Interviewer: A tryptophan sits on a helix of our target, the UPF0102 protein YraN from Escherichia coli, facing an 82-residue minibinder.

The target sequence is: MATVPTRSGSPRQLTTKQTGDAWEVQARRWLEGKGLRFIAANVNERGGEIDLIMREGRTTVFVEVRYRRSALYGGAAASVTRSKQHKLLQTARLWLARHNGSFDTVDCRFDVVAFTGNEVEWIKDAFNDHS

The starting binder is: MTEEDKEKKRIAEELLKEFLEEHKDEYKLMKVGKFNPNGPFPMPAVLQDKDGDYFMLLIDPDTRTVEVAGLKREQALDLIAQ

Backbone model:
Amino acid sequence: MATVPTRSGSPRQLTTKQTGDAWEVQARRWLEGKGLRFIAANVNERGGEIDLIMREGRTTVFVEVRYRRSALYGGAAASVTRSKQHKLLQTARLWLARHNGSFDTVDCRFDVVAFTGNEVEWIKDAFNDHS
Amino acid sequence: MTEEDKEKKRIAEELLKEFLEEHKDEYKLMKVGKFNPNGPFPMPAVLQDKDGDYFMLLIDPDTRTVEVAGLKREQALDLIAQ
């Protein structure tokens, strides 16, 4: 994260950064405020992408970040489609393998953080490899 | 709104104004988001650069810092229309 000092010489510091999606940045900061530790963002494996990988205690948490225009349209849309779940599971499996792990050896789960405007919903353990 | 929430909003507005003045040749303000004191970024703003790309200005009134993060065009237009 880069910090851009103000021209006035004030003790205030303004940070300007052009990296990542705004909703992913917000989700990361919000989850960090909940006590989770950041591992990685925008992880790509063979054409699949995981938005965030976090750590909660000993559990590796794969996070899908979603934006919805309205909660009325996105009530059930915080749920991830079966096709997307399959892609996320495959991507996570490959990532774990690169880090000498698997779903059998690493305690992990899949969460969703869904934004509706400036409101956030966190769905822990939204799906798994048995769903 | 609590007095703490009003102070956070005042600080965020100040930081936004300072950012826009300092970066007036780089970004144009398109929308100021609805204030929500319960998030890590209670008053985000939508910006557009000279290339027409959209960004969100994320303002942290507690640390008095700002962060610019990318927005997809459809998401930005959606936020601007709200």

How do they meet?

Designer: That tryptophan, target Trp23, touches binder Met56, Leu71, Gln75 and Leu79. A binder loop reaches target Arg29, Trp30 and Asn118, while the binder's fourth strand runs along the target from Thr15 to Ala22. All the structures and binding effects we discuss are computed predictions, not measurements.

Interviewer: The first candidate carries P40Y and Q75L. Binder Pro40 rests against target Arg29 and Trp30, while binder Gln75 hydrogen-bonds to target Trp23 and touches Tyr67. Is binding gained or reduced?

Designer: Greatly reduced, in the prediction, and no reliable pose emerges. Losing the proline's rigidity or the glutamine's hydrogen bond could each be responsible.

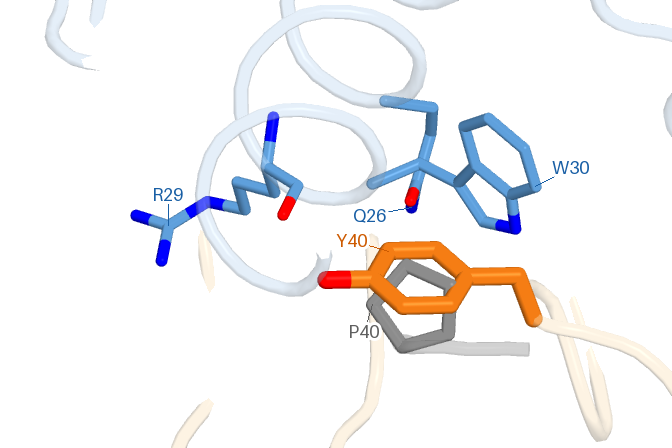
P40Y beside target Gln26, Arg29 and Trp30, with the old side chain gray, the new one orange and target residues blue. Dashes in these pictures mark polar contacts in a single prediction; the description keeps to bonds found in a majority of the models.

Interviewer: On the binder's third strand, Phe55 grazes target Gln18, and Leu58 lies against target Val25 and Gln26. Is F55L with L58H enhancing, neutral or detrimental?

Designer: Strongly detrimental to predicted affinity. The binder cannot be placed with confidence. Polar histidine may suit target Val25 poorly, though the other edit could contribute.

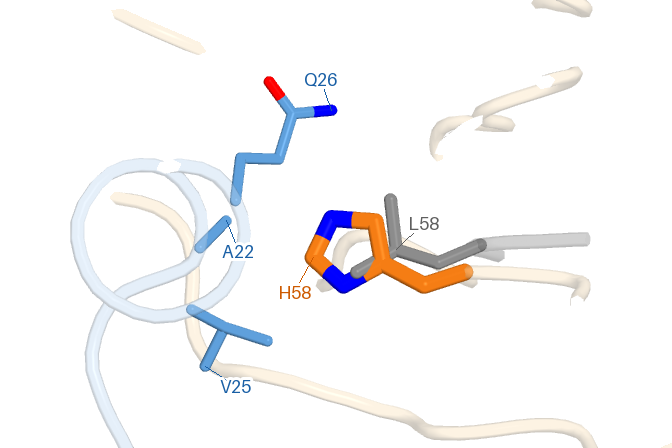
L58H with target Ala22, Val25 and Gln26.

Interviewer: Does binding survive F55V and L71K intact? They change that same phenylalanine and a loop leucine touching target Trp23.

Designer: No, it is predicted to weaken sharply, leaving no dependable pose. A charge beside the tryptophan may be costly, as may shrinking binder Phe55.

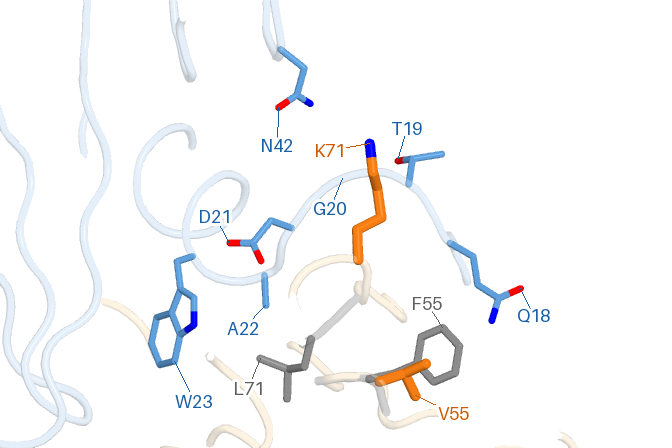
L71K and F55V laid onto the earlier design's pose, near target Gln18, Ala22 and Trp23.

Interviewer: Binder Glu18 has no lasting target contact, while binder Glu67 forms a salt bridge with target Arg29. Are E18Q and E67L bad news?

Designer: Yes, very bad for modelled binding. No convincing complex forms. I suspect the loss of a polar side chain at 67, but the pair doesn't isolate it.

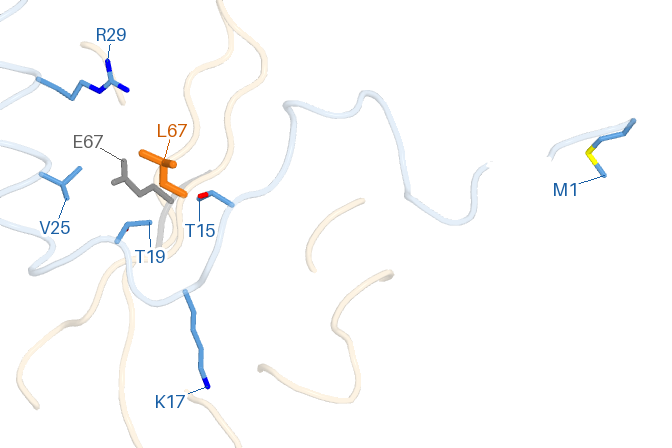
E67L among target Lys17, Val25 and Arg29.

Interviewer: L58K replaces the leucine against target Val25 and Gln26, and L79V shortens a helix residue touching target Trp23. Is binding gained or reduced?

Designer: Predicted binding is heavily reduced, and the pose is uncertain. Burying lysine's charge is a plausible penalty, and valine may not reach the tryptophan. The starting design remains the running best.

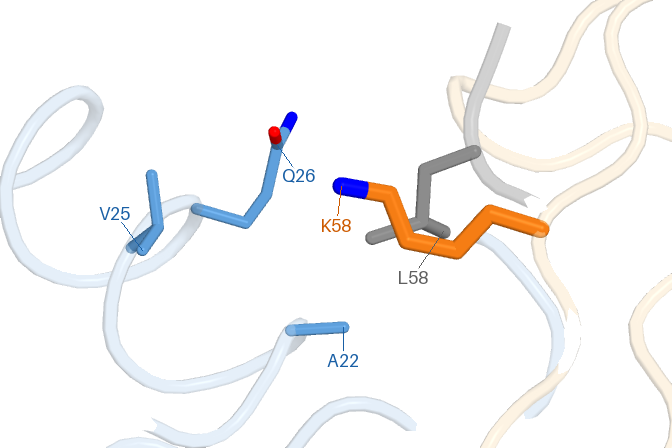
L58K with target Ala22, Val25 and Gln26.

Interviewer: Pro44, on the binder's second strand, leans on target Asn118. How would you classify P44V?

Designer: Enhancing, by prediction, so it becomes the running best. Val44 only brushes target Gln26, but binder Pro40 gains contact with that glutamine and binder Phe41 with target Val25. Binder Asp60 takes over from Glu67 in the salt bridge to target Arg29. Valine suits strands better than proline, which may let the neighbouring loop settle.

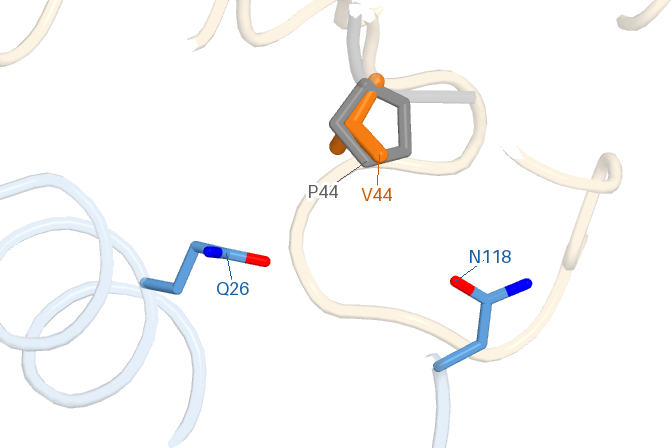
P44V with target Gln26 and Asn118.

Interviewer: Binder Gly39 has no regular partner. Binder Val66 touches target Gln13 and pairs backbones with target Leu14 and Thr16. Does binding survive G39A and V66S?

Designer: Yes, and it is predicted to improve, so both carry forward. Ser66 keeps the backbone pairing, and Ala39 skims target Asn118, which regains a hydrogen bond from binder Pro42's backbone and contact with position 44. Alanine may steady the loop, or serine may suit its polar surroundings.

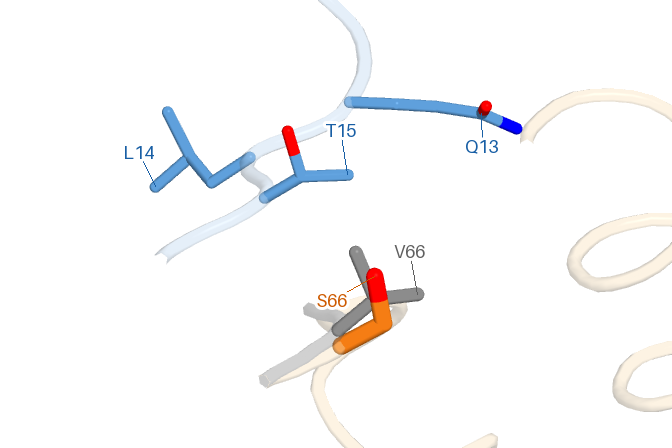
V66S alongside target Gln13, Leu14 and Thr15.

Interviewer: Binder Ala69 sits against target Ala22, and binder Leu79 against target Trp23. Are A69L and L79Y bad news?

Designer: Yes, computed binding falls steeply. Leu69 additionally reaches target Gln18, Gly20 and Val25, and Tyr79 reaches target Tyr67. However, binder Gln75 loses its hydrogen bond to target Trp23 and its contact with Tyr67. The added bulk probably displaces better interactions.

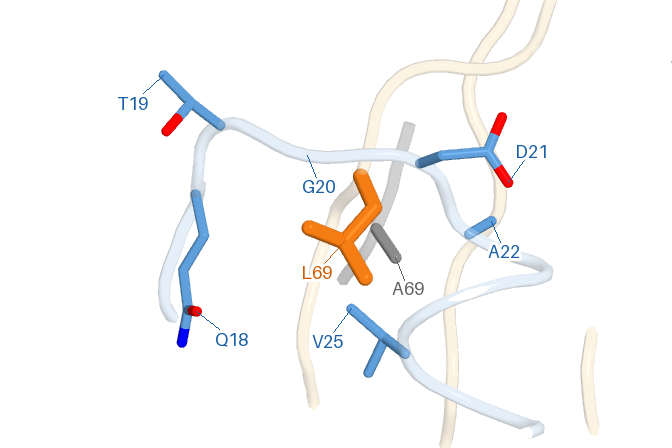
A69L among target Gln18, Gly20, Ala22 and Val25.

Interviewer: Binder Thr2 makes no persistent contact, and binder Glu18 now grazes target Gln13. Is binding gained or reduced with T2S and E18A?

Designer: Neither; the prediction is about unchanged, and the edits aren't kept. Ser2 finds no partner, and Ala18 only skims target Pro11 and Gln13. Both positions seem peripheral.

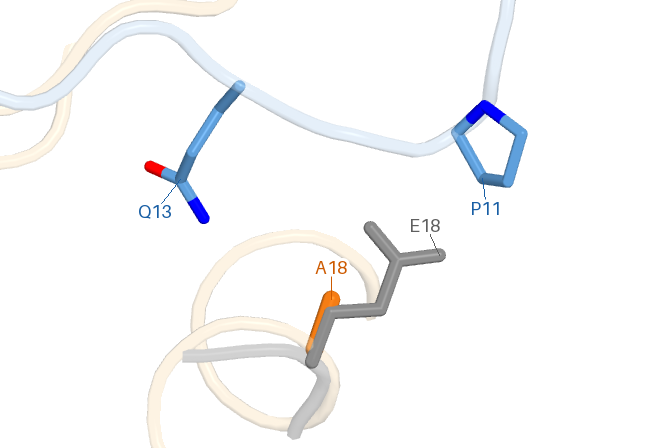
E18A near target Pro11 and Gln13.

Interviewer: Binder Ala39 brushes target Asn118, and binder Asp60 pairs with target Arg29. Classify A39Q with D60W.

Designer: Highly detrimental, as modelled. Gln39 makes only glancing contacts, and Trp60 holds none steadily. Binder Phe41 and Pro42 lose their backbone hydrogen bonds to target Asn118. Gains elsewhere, including binder Glu67 returning to target Arg29, apparently cannot offset the disturbed loop and missing aspartate.

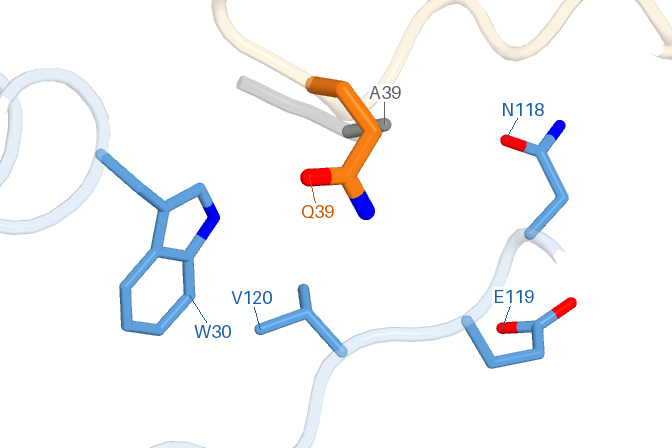
A39Q near target Trp30, Asn118, Glu119 and Val120.

Interviewer: Does binding survive E18A alone, removing the glutamate that grazes target Gln13?

Designer: Yes, essentially intact in the prediction, so the running best stands. Ala18 again skims target Pro11 and Gln13. Gains at target Gln13 and Gln18 may balance losses at Asn118.

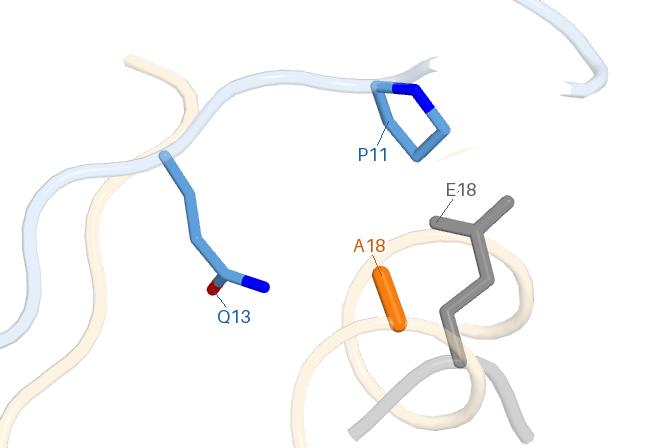
E18A with target Pro11 and Gln13.

Interviewer: Binder Val44 touches target Asn118. Binder Val68 touches target Lys17 and pairs backbones with Thr16 and Gln18. Are V44N and V68T bad news?

Designer: Neither good nor bad for expected binding, and they aren't kept. Asn44 hydrogen-bonds to target Asn118, while Thr68 loses the lysine contact but retains the pairing. Threonine branches like valine, which probably preserves the strand.

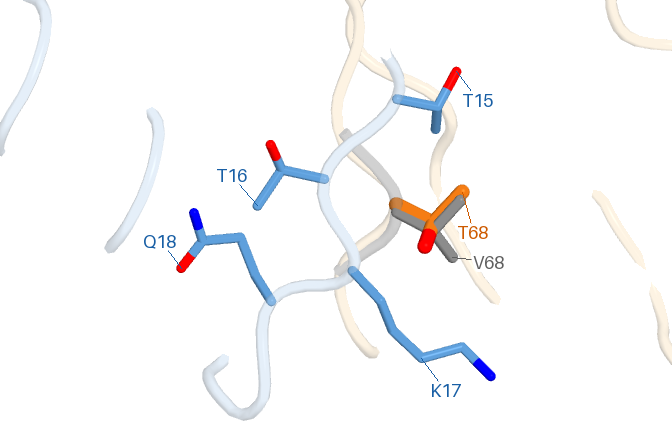
V68T alongside target Thr15, Thr16, Lys17 and Gln18.

Interviewer: Binder Glu22 touches target Ser8, and binder Leu58 still meets target Val25 and Gln26. Is binding gained or reduced with E22L and L58Y?

Designer: Severely reduced, by prediction, with no trustworthy pose. Tyrosine may be too large here. Histidine, lysine and tyrosine at 58 all accompany large losses, suggesting a snug hydrophobic site, although each comes with a second edit.

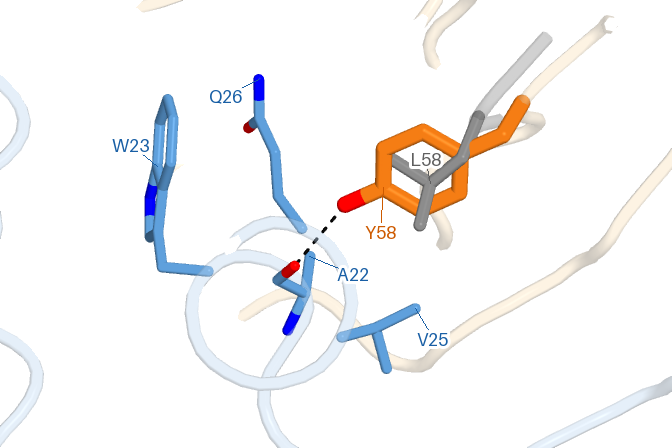
L58Y with target Ala22, Trp23, Val25 and Gln26.

Interviewer: Gly33, in a binder loop, has no stable contact, and binder Glu67 now hydrogen-bonds to target Gln18. How do you classify G33L with E67Q?

Designer: Enhancing for computed affinity, making this the running best. Leu33 settles against target Gly117 and Asn118, while Gln67 keeps the hydrogen bond and also lies against target Gln18. Binder Glu26 gains a salt bridge to target Lys17, and binder Asn36 a hydrogen bond to target Glu119. Leucine may fill unused space, but either edit could deserve the credit.

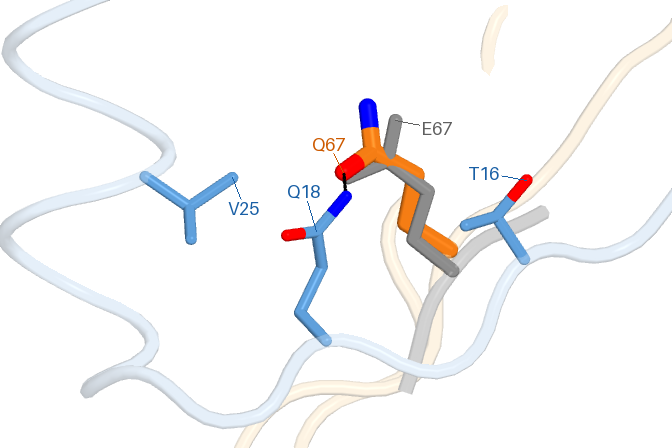
E67Q with target Thr16, Gln18 and Val25.

Interviewer: E18K reverses the charge of the binder residue grazing target Gln13. Does binding survive intact?

Designer: Yes, predicted binding is about the same, and the edit is left behind. Lys18 just brushes target Leu14, so charge here probably matters little.

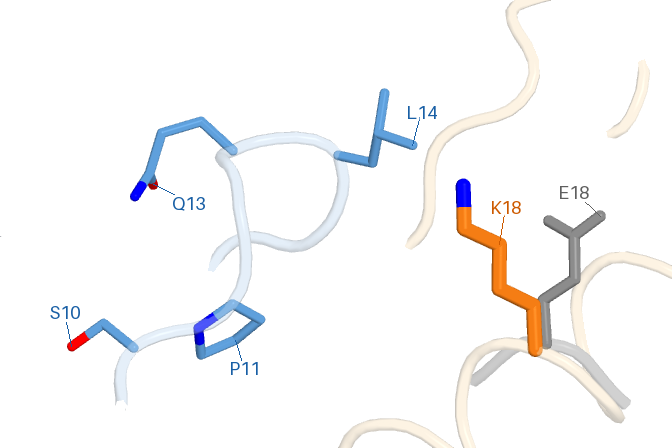
E18K near target Ser10, Pro11, Gln13 and Leu14.

Interviewer: Is E26K bad news, given binder Glu26's salt bridge with target Lys17?

Designer: No, neither good nor bad in the prediction, and the running best stays. Lys26 has no steady partner and some contacts with target Leu14 and Thr15 go, while binder Phe41 regains target Val25. The bridge may be worth little, as is common when water competes.

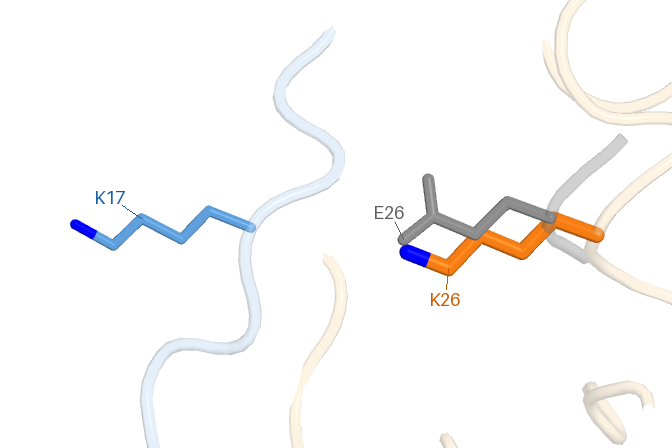
E26K with target Lys17.

Interviewer: Is binding gained or reduced with V44N alone, replacing the valine against target Asn118?

Designer: Reduced, as modelled, so valine stays. Asn44 hydrogen-bonds to target Gln26 and Asn118, but binder Leu33 loses its hold on target Gly117 and Asn118. The earlier neutral candidate had no Leu33 to dislodge, which may explain the difference, though it also carried V68T.

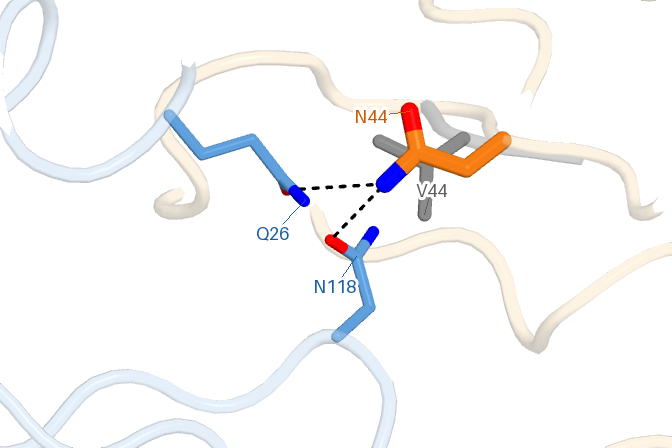
V44N with target Gln26 and Asn118.

Interviewer: Binder Ser66 hydrogen-bonds to target Gln13 and Thr15 and pairs backbones with Leu14 and Thr16. Classify S66A together with V44N, again removing the valine beside target Asn118.

Designer: Detrimental to predicted affinity. Ala66 touches target Leu14 and shifts its backbone pairing to Thr15, without serine's side-chain bonds. Asn44 bonds to target Gln26, and binder Leu33 loses target Gly117. Since V44N alone also fares worse, S66A's share is unclear.

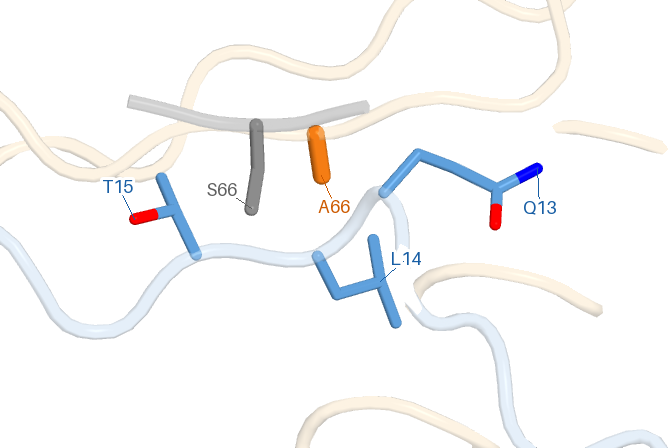
S66A alongside target Gln13, Leu14 and Thr15.

Interviewer: Which design comes out best overall?

Designer: The one carrying G33L, G39A, P44V, V66S and E67Q. It is predicted to bind far better than the start, with a confidently modelled interface.

Its sequence is: MTEEDKEKKRIAEELLKEFLEEHKDEYKLMKVLKFNPNAPFPMVAVLQDKDGDYFMLLIDPDTRTSQVAGLKREQALDLIAQ

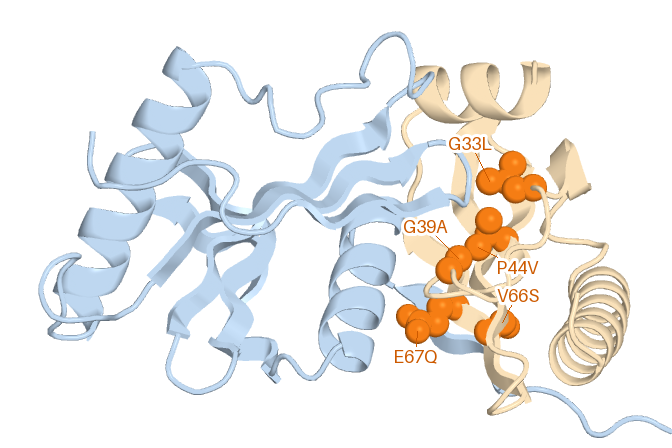
The whole final complex, with the target pale blue, the binder pale orange and side chains that differ from the start as orange spheres.

Interviewer: What does this target want from a binder?

Designer: The predictions favor a binder strand whose positions 66, 68 and 70 pair with the target backbone between Leu14 and Ala22, with serine at 66 and glutamine at 67 adding hydrogen bonds. Against the target helix, they favor the binder's hydrophobic Met56, Leu58, Leu71 and Leu79 and its small Ala69, with binder Gln75 bonding to target Trp23 and binder Asp60 pairing with target Arg29. Around target Asn118, they favor binder Leu33, loop backbone hydrogen bonds and Val44, the only improvement isolated by a single edit.

Binder positions 18 and 26 are predicted to tolerate charge reversal. The predictions discourage asparagine at 44 alongside Leu33 and, on the evidence of paired edits only, charges or rings at 58, charge at 71, and extra bulk at 40, 60, 69 or 79.